Engineer: The target is 4,4'-diaponeurosporenoate glycosyltransferase from Cryobacterium, with this sequence: MTDRGSVDNVVVVVPARNEEELLPRCLAALTVAVGEVGGVAGQSPPVIDVVVVLDRCSDGTAEVAADWPAFGSISTTGGAVGVARRAGVRHLLPTSNLFTSTTWIATTDADSAVPPNWLTVQLAFARNSVDLVLGTVVPDDGLSDGGRERWDAQHRLVEGHAHVHGANLGVRADRYLQAGEFALVDGHEDVRLVSALRGLRVSEIRTELIPVLTSGRLTGRTPGGFAGYLRDQATEGGGHAPVRGPVTGSRRARPPVIEPARR

The starting design is a 74-residue minibinder: MISLRELYEEVIKITGGDSEVNFELKKRLAQAFPGKDEASDEEILEALKEIEDEEIREKILEAVKEVLEEEKKR

Here is the predicted structure of the unmutated complex.
Amino acid sequence: MTDRGSVDNVVVVVPARNEEELLPRCLAALTVAVGEVGGVAGQSPPVIDVVVVLDRCSDGTAEVAADWPAFGSISTTGGAVGVARRAGVRHLLPTSNLFTSTTWIATTDADSAVPPNWLTVQLAFARNSVDLVLGTVVPDDGLSDGGRERWDAQHRLVEGHAHVHGANLGVRADRYLQAGEFALVDGHEDVRLVSALRGLRVSEIRTELIPVLTSGRLTGRTPGGFAGYLRDQATEGGGHAPVRGPVTGSRRARPPVIEPARR
Amino acid sequence: MISLRELYEEVIKITGGDSEVNFELKKRLAQAFPGKDEASDEEILEALKEIEDEEIREKILEAVKEVLEEEKKR
Repeated sequence: MTDRGSVDNVVVVVPARNEEELLPRCLAALTVAVGEVGGVAGQSPPVIDVVVVLDRCSDGTAEVAADWPAFGSISTTGGAVGVARRAGVRHLLPTSNLFTSTTWIATTDADSAVPPNWLTVQLAFARNSVDLVLGTVVPDDGLSDGGRERWDAQHRLVEGHAHVHGANLGVRADRYLQAGEFALVDGHEDVRLVSALRGLRVSEIRTELIPVLTSGRLTGRTPGGFAGYLRDQATEGGGHAPVRGPVTGSRRARPPVIEPARR
Repeated sequence: MISLRELYEEVIKITGGDSEVNFELKKRLAQAFPGKDEASDEEILEALKEIEDEEIREKILEAVKEVLEEEKKR
């Protein structure tokens, strides 16, 4: 049996399609999160590799990625976010090691900003034999006060129905491979991966300790995603009380004050 | 029964570092033998027949059969 607790490598995958405006925030936040993984007394830190996967970009996104020379970048032509995620993992995952139980895969999105503790918390769970970590997302300033209230209510109302966000997902690499990788689809690839992992009955945790800030803009990359939902609300005005506009006084999410979980 | 780790290590010597071929072998073995350190020759060959890409499948089967034949000579 391989050592289920140790992590020697972390691979971070960031799909990006036309995110020249938000990618700097994403990569700055990742730089902080990677830097936080420094020494734990008596242990060497894992080797951390980050790749930005440029998915048919036609704006300045590639130039932004090049401003972060500590991170890699690759391009894909598939046009589906599942293709981009899979390509990023394959790019970073070492091909010489059959059993990847000491490699951790973390994903976020180019329009998102991870908290400083993003990797340290995931690694704490991984070192306690967790194979899948699902974090929460919080929208930024683009969400109306009404949209924020609905977001908060939906999260509480669906706690028994796990939320799966590709912007905030960590998984042990051997389980990722056993589950069959990210599906080559545009949208729901994260849900499909998690469904397969649950079929394998992997050790899973959902945590609010590492909320990822994400864009609240009305135009999304995936039909029917959060941006699509917000756009549908903005256009459905009728005889009901008006939904407040997308311009909002919503506050930025802050990490919970609770220390990393000991579960 | 043969060690899956030893099998993989010998096969990638034959496939010459072809990263696509080696990755598909790794993935198929992880899918077919979760949590197992070894499998029989027959189980391995049956599992590898399920690789979708015909060209990749044939390269893998050829290399694996060579390793398994060399194992018998020891």

How does it sit on the target?

Analyst: All structures and outcomes here are computational predictions, not experimental measurements. From the binder's first helix, R5 rests against target F99 and Y8 against target L98. On its second helix, F23 lies among target R90, L93, L177 and E181, while E24 forms a salt bridge with target R90. Binder K26 touches target L98 and hydrogen-bonds to the backbone of target N97. Binder K27 pairs with target E181, though close to the positive charges of target R86 and R90.

Engineer: Each step is compared with the best design so far, the parent sequence. What does E54K do?

Analyst: The calculation is indifferent to it, so the parent sequence stays. Position 54 is on the binder's fourth helix, where neither glutamate nor lysine keeps a lasting contact with the target. That probably explains why reversing the charge matters so little.

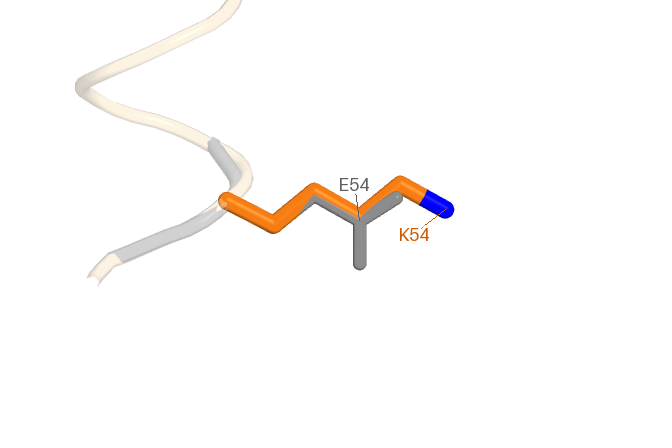
E54K, with the old side chain gray and the new one orange; target residues, blue in close-ups, are too distant to appear here. Only one of the repeated predictions is pictured each time, with dashes for its possible hydrogen bonds; the text counts only contacts that most of the models share.

Engineer: What about F23R, on the second helix?

Analyst: That replacement is disfavored. The phenylalanine ring lies against target L93 and L177 as well as R90 and E181, whereas the arginine variant cannot be placed reliably. Arginine might seem a partner for target E181, but it likely gives up nonpolar packing and brings a positive charge beside target R90.

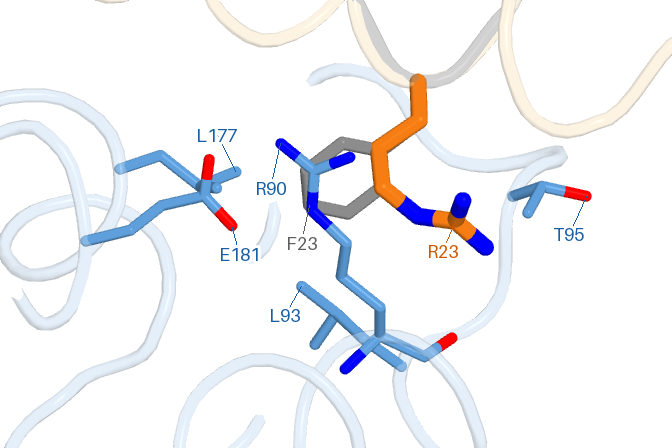
F23R overlaid on the parent pose, with target R90, L93, T95, L177 and E181.

Engineer: And A30D, further along that helix?

Analyst: It comes out about level and is not kept. Alanine only grazes target L177 and Q178, while aspartate reaches target T100 and hydrogen-bonds to it. The new bond may simply offset the cost of stripping water from a carboxylate.

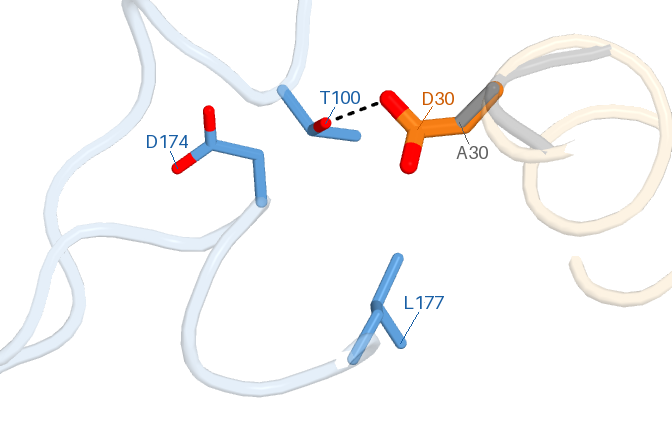
A30D in the new pose, near target T100, D174 and L177.

Engineer: How do R5W and Q31E fare together?

Analyst: The calculation disfavors the pair. In the parent sequence, R5 leans on target F99, and Q31, on the second helix, just brushes target L177 and Q178. Tryptophan could in principle stack with a phenylalanine, but the variant has no dependable pose to show it, and neither replacement can be blamed separately.

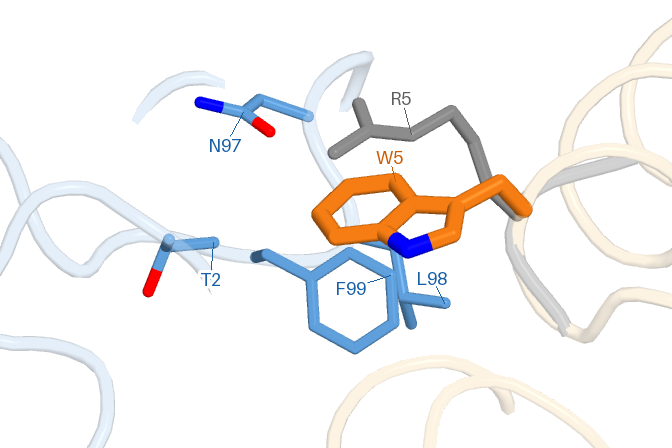
R5W overlaid on the parent pose, with target T2, N97, L98 and F99.

Engineer: The next step combines E24D and K26Q on the second helix.

Analyst: This is strongly favored and becomes the parent sequence. The shorter D24 loses the salt bridge to target R90 and holds no stable contact. K26 had bonded to the backbone of target N97; Q26 instead bonds to the backbone of target L93 and L98 and lies against target L93 and T100. An amide can both donate and accept hydrogen bonds, which may suit this stretch of backbone.

Elsewhere, binder R5 gains a salt bridge with target D8 and a hydrogen bond to target T102, and binder Y8 now meets target F99. Since the replacements arrive together, the credit belongs to the pair.

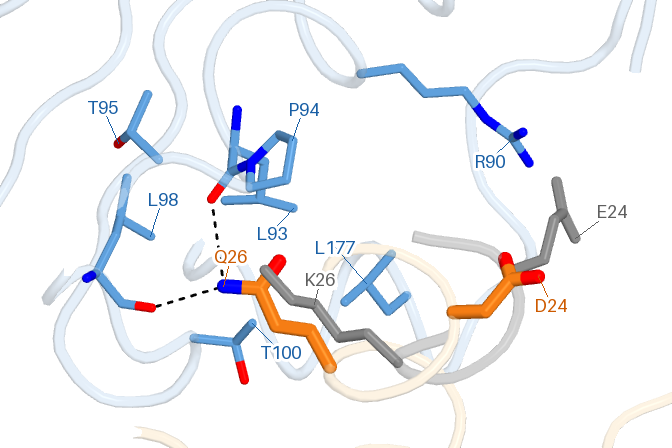
K26Q and E24D, with target R90, L93, P94, T95, L98, T100 and L177.

Engineer: From there, what happens with R5H and I12E, both on the first helix?

Analyst: They are heavily disfavored. Binder R5 had engaged target D8, F99 and T102, and binder I12 had touched target S96; now the binder's placement is uncertain. Histidine is shorter than arginine and mostly neutral, so losing the salt bridge is a plausible cause, though the new glutamate could also contribute.

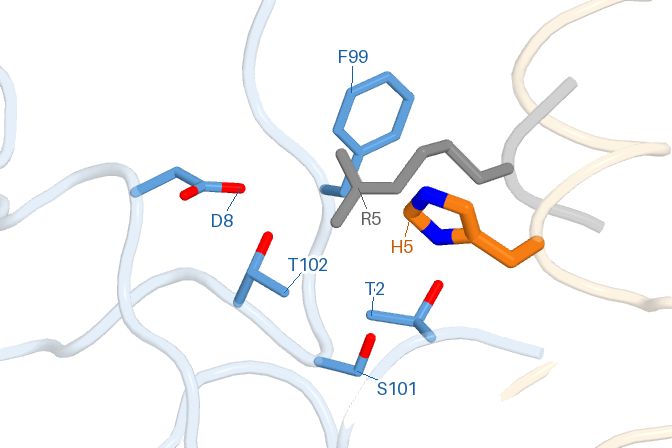
R5H, with target T2, D8, F99, S101 and T102.

Engineer: What if F23R is combined with A30K?

Analyst: The calculation disfavors this by a wide margin, and no trustworthy pose emerges. In the parent sequence, F23 contacts target R90, P94, L177 and E181. Binder A30 now sits against target D174 and L177, with a backbone hydrogen bond to target Q178. F23R was already disfavored alone, on an earlier parent; lysine may add crowding, but its share is unknown.

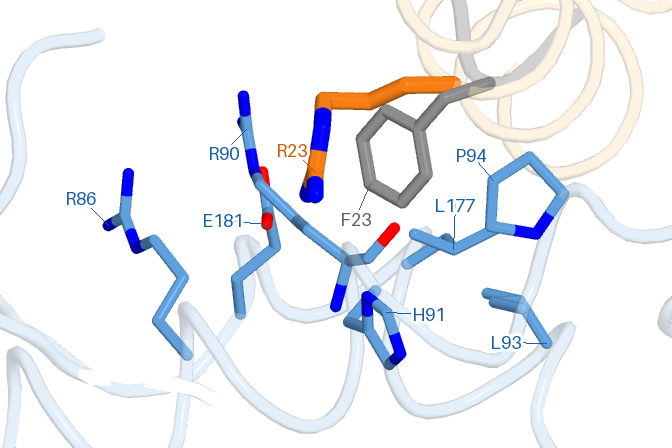
F23R overlaid on the parent pose, with target residues including R90, L93, P94, L177 and E181.

Engineer: How about S19V, on the second helix?

Analyst: It is disfavored. Serine and valine both touch target P94, so the contacts do not explain the difference. Valine's branched side chain is generally awkward in helices, but that is only a possibility here.

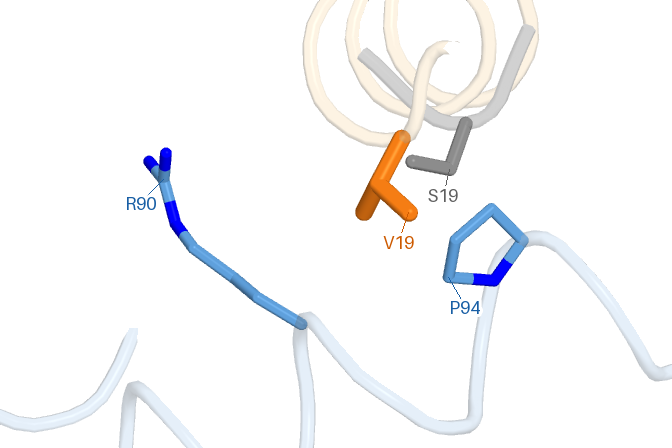
S19V beside target R90 and P94.

Engineer: What does Q26R give?

Analyst: A strongly disfavored variant. Glutamine's bonds to the backbone of target L93 and L98 give way to arginine's with the backbone of target P94, N97 and L98, and the binder moves. Its E20 and D24 gain salt bridges to target R90, but its K27 approaches the like charge of target R86. Binder R5 loses target D8 and T102, and binder Y8 leaves target F99. The longer side chain seems to find its bonds at the expense of the first helix.

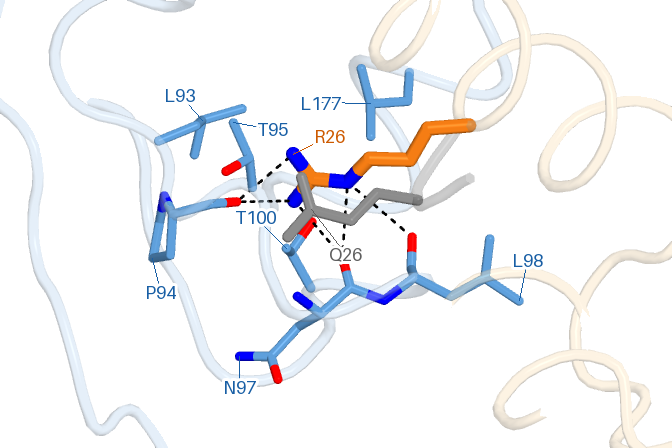
Q26R, with target L93, P94, T95, N97, L98, T100 and L177.

Engineer: And R5Q by itself?

Analyst: The calculation disfavors it. Glutamine stays against target F99 and bonds to the backbone of target L98, but lacks arginine's links to target D8 and T102. The binder settles differently: its Y8 trades target F99 for L98, its L29 also meets target L98, and its Q26 bonds to the backbone of target N97. Meanwhile its S19 leaves target P94 and its K27 leaves target L177. Arginine's charge and reach appear to help hold the parent arrangement.

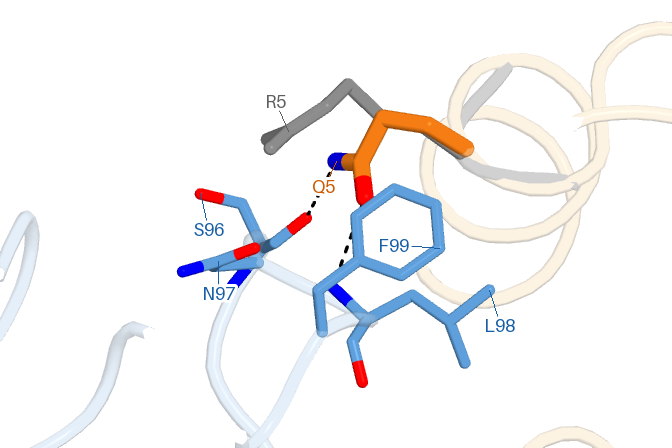
R5Q in the new pose, with target S96, N97, L98 and F99.

Engineer: What comes of I12S?

Analyst: This step is favored, and the variant becomes the parent sequence. Serine touches target S96 just as isoleucine did. The change is at binder Y8, a helical turn away, which gains a hydrogen bond to the backbone of target T95 and contact with target S96. A smaller neighbor may let the tyrosine settle closer to that loop.

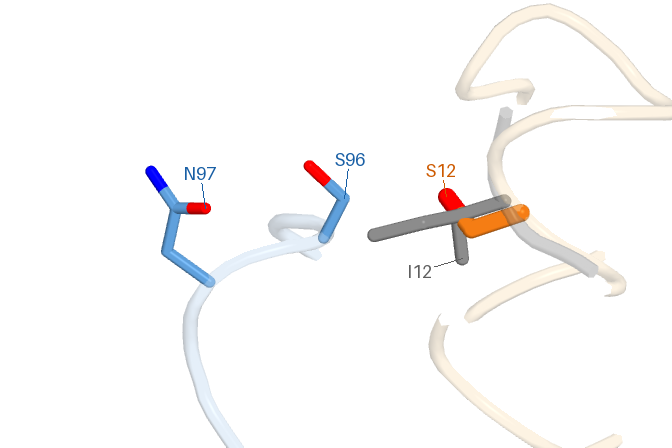
I12S beside target S96 and N97.

Engineer: Staying on the first helix, what about L4Y?

Analyst: It is sharply disfavored. Either side chain only skims target F99. Binder E9 gains contact with that ring, while binder A30 loses its backbone bond to target Q178. These changes hardly account for so large an effect; perhaps leucine matters to the binder's own packing.

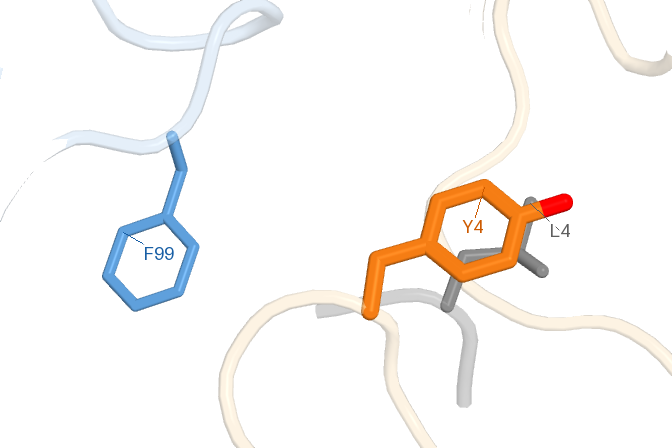
L4Y near target F99.

Engineer: And N22E, on the second helix?

Analyst: The calculation strongly disfavors it. Asparagine lies against target P94 and hydrogen-bonds to its backbone, whereas glutamate makes only glancing contact with target P94 and S96. Proline's backbone offers just an acceptor, and a charged glutamate side chain has no hydrogen to donate, which likely explains the lost bond. Binder Y8 also lets go of target T95 and S96, and binder S12 of target S96.

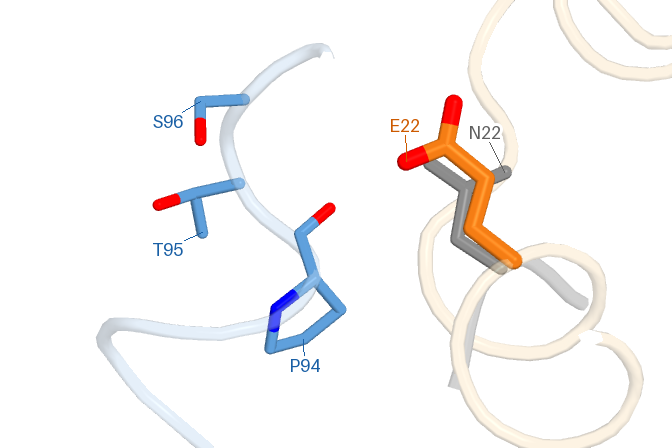
N22E, with target P94, T95 and S96.

Engineer: How does Q26I compare?

Analyst: Isoleucine is heavily disfavored. In the current parent sequence, Q26 bonds to the backbone of target L98 and T100. Isoleucine fits against target L93 and T100 but cannot make those bonds. Binder Y8 also loses its packing with target F99, as does binder N22 with target P94. Filling the space apparently cannot substitute for satisfying the polar backbone.

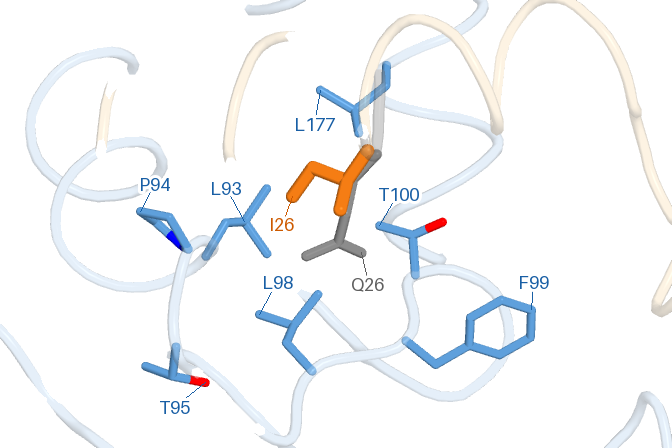
Q26I, with target L93, P94, T95, L98, F99, T100 and L177.

Engineer: What about its neighbor, with K27H?

Analyst: That is disfavored by a large margin. Lysine runs along target L177 and forms a salt bridge with target E181, despite the nearby target R90. With histidine, no binding arrangement is predicted with confidence. A long, positive side chain seems worth the nearby repulsion.

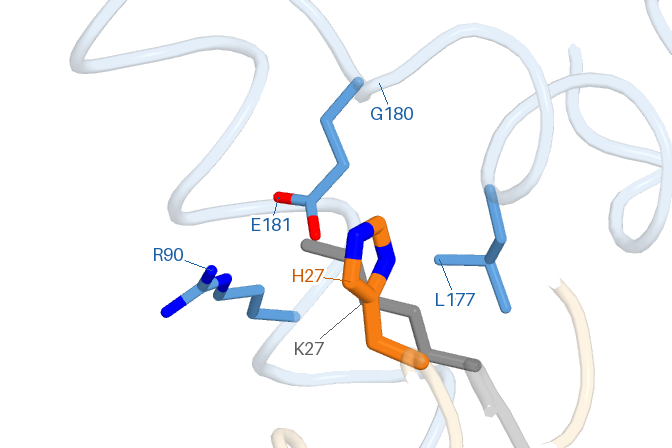
K27H, with target R90, L177, G180 and E181.

Engineer: And Q26G?

Analyst: The calculation strongly disfavors glycine. Glutamine's bonds to the backbone of target L98 and T100 disappear, leaving a faint touch on target L177. Glycine may also loosen the helix. Taken with arginine and isoleucine, this suggests the site needs hydrogen bonding at a particular reach.

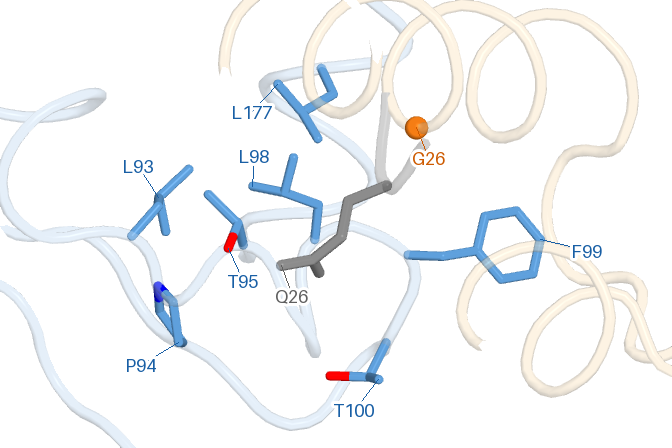
Q26G, with target L93, P94, T95, L98, F99, T100 and L177.

Engineer: What is the result of R5Y with F23E?

Analyst: Together they are strongly disfavored, and the binder has no reliable placement. Tyrosine cannot reproduce R5's salt bridge with target D8. Glutamate puts a charge where F23's ring lay against target L93, P94 and L177, next to the acidic target E181. Either loss could matter, and this step cannot separate them.

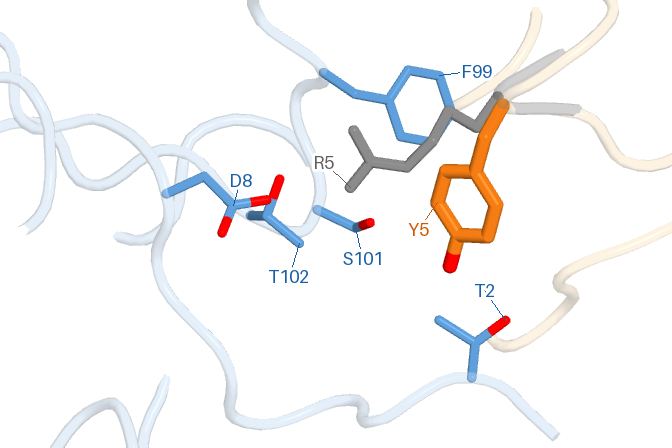
R5Y overlaid on the parent pose, with target T2, D8, F99, S101 and T102.

Engineer: How does A30L do?

Analyst: It is heavily disfavored. Leucine contacts target D174, L177 and Q178, but alanine's backbone bond to target Q178 is gone and the binder shifts. Its Y8 picks up target L98, its F23 picks up target T95, and its D24 pairs with target R90. However, binder R5 loses target D8 and T102, and binder Y8 loses target S96. Leucine's bulk probably displaces the binder; the smaller aspartate was tolerated, although in the starting design, where this position sat more loosely.

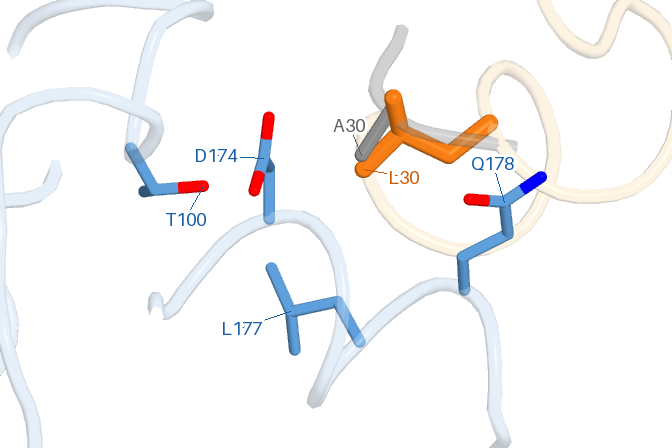
A30L, with target T100, D174, L177 and Q178.

Engineer: Which design is best overall?

Analyst: The one carrying I12S, E24D and K26Q. It is strongly favored over the start, and its interface is predicted with confidence. Its sequence is: MISLRELYEEVSKITGGDSEVNFDLQKRLAQAFPGKDEASDEEILEALKEIEDEEIREKILEAVKEVLEEEKKR

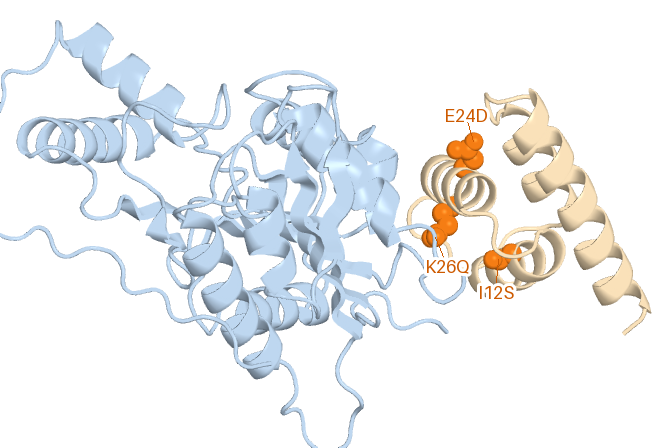
The whole final complex, with the target pale blue, the binder pale orange and the side chains that differ from the start as orange spheres.

Engineer: So what does this target want from a binder?

Analyst: The predictions favor two helices that engage the target loop from P94 to T100 and the neighboring surface around target L93 and L177. On the binder's first helix, they favor arginine at 5 to reach target D8 and T102, and a small serine at 12 beside Y8, which lies along the loop. On the second, they favor amides at 22 and 26 to bond to target backbone, phenylalanine at 23 for the nonpolar patch, lysine at 27 for target E181, and a compact alanine at 30. Binder D37 also bonds to target T2, though neither it nor Y8 is varied here.

The predictions argue against a charge at 23, glutamate at 22, histidine at 27 and leucine at 30, and against arginine, isoleucine or glycine at 26. They also prefer leucine to tyrosine at 4 and serine to valine at 19, for less evident reasons. New contacts alone are a poor guide: variants that gain them while shifting the binder and separating its position 5 from target D8 are all disfavored.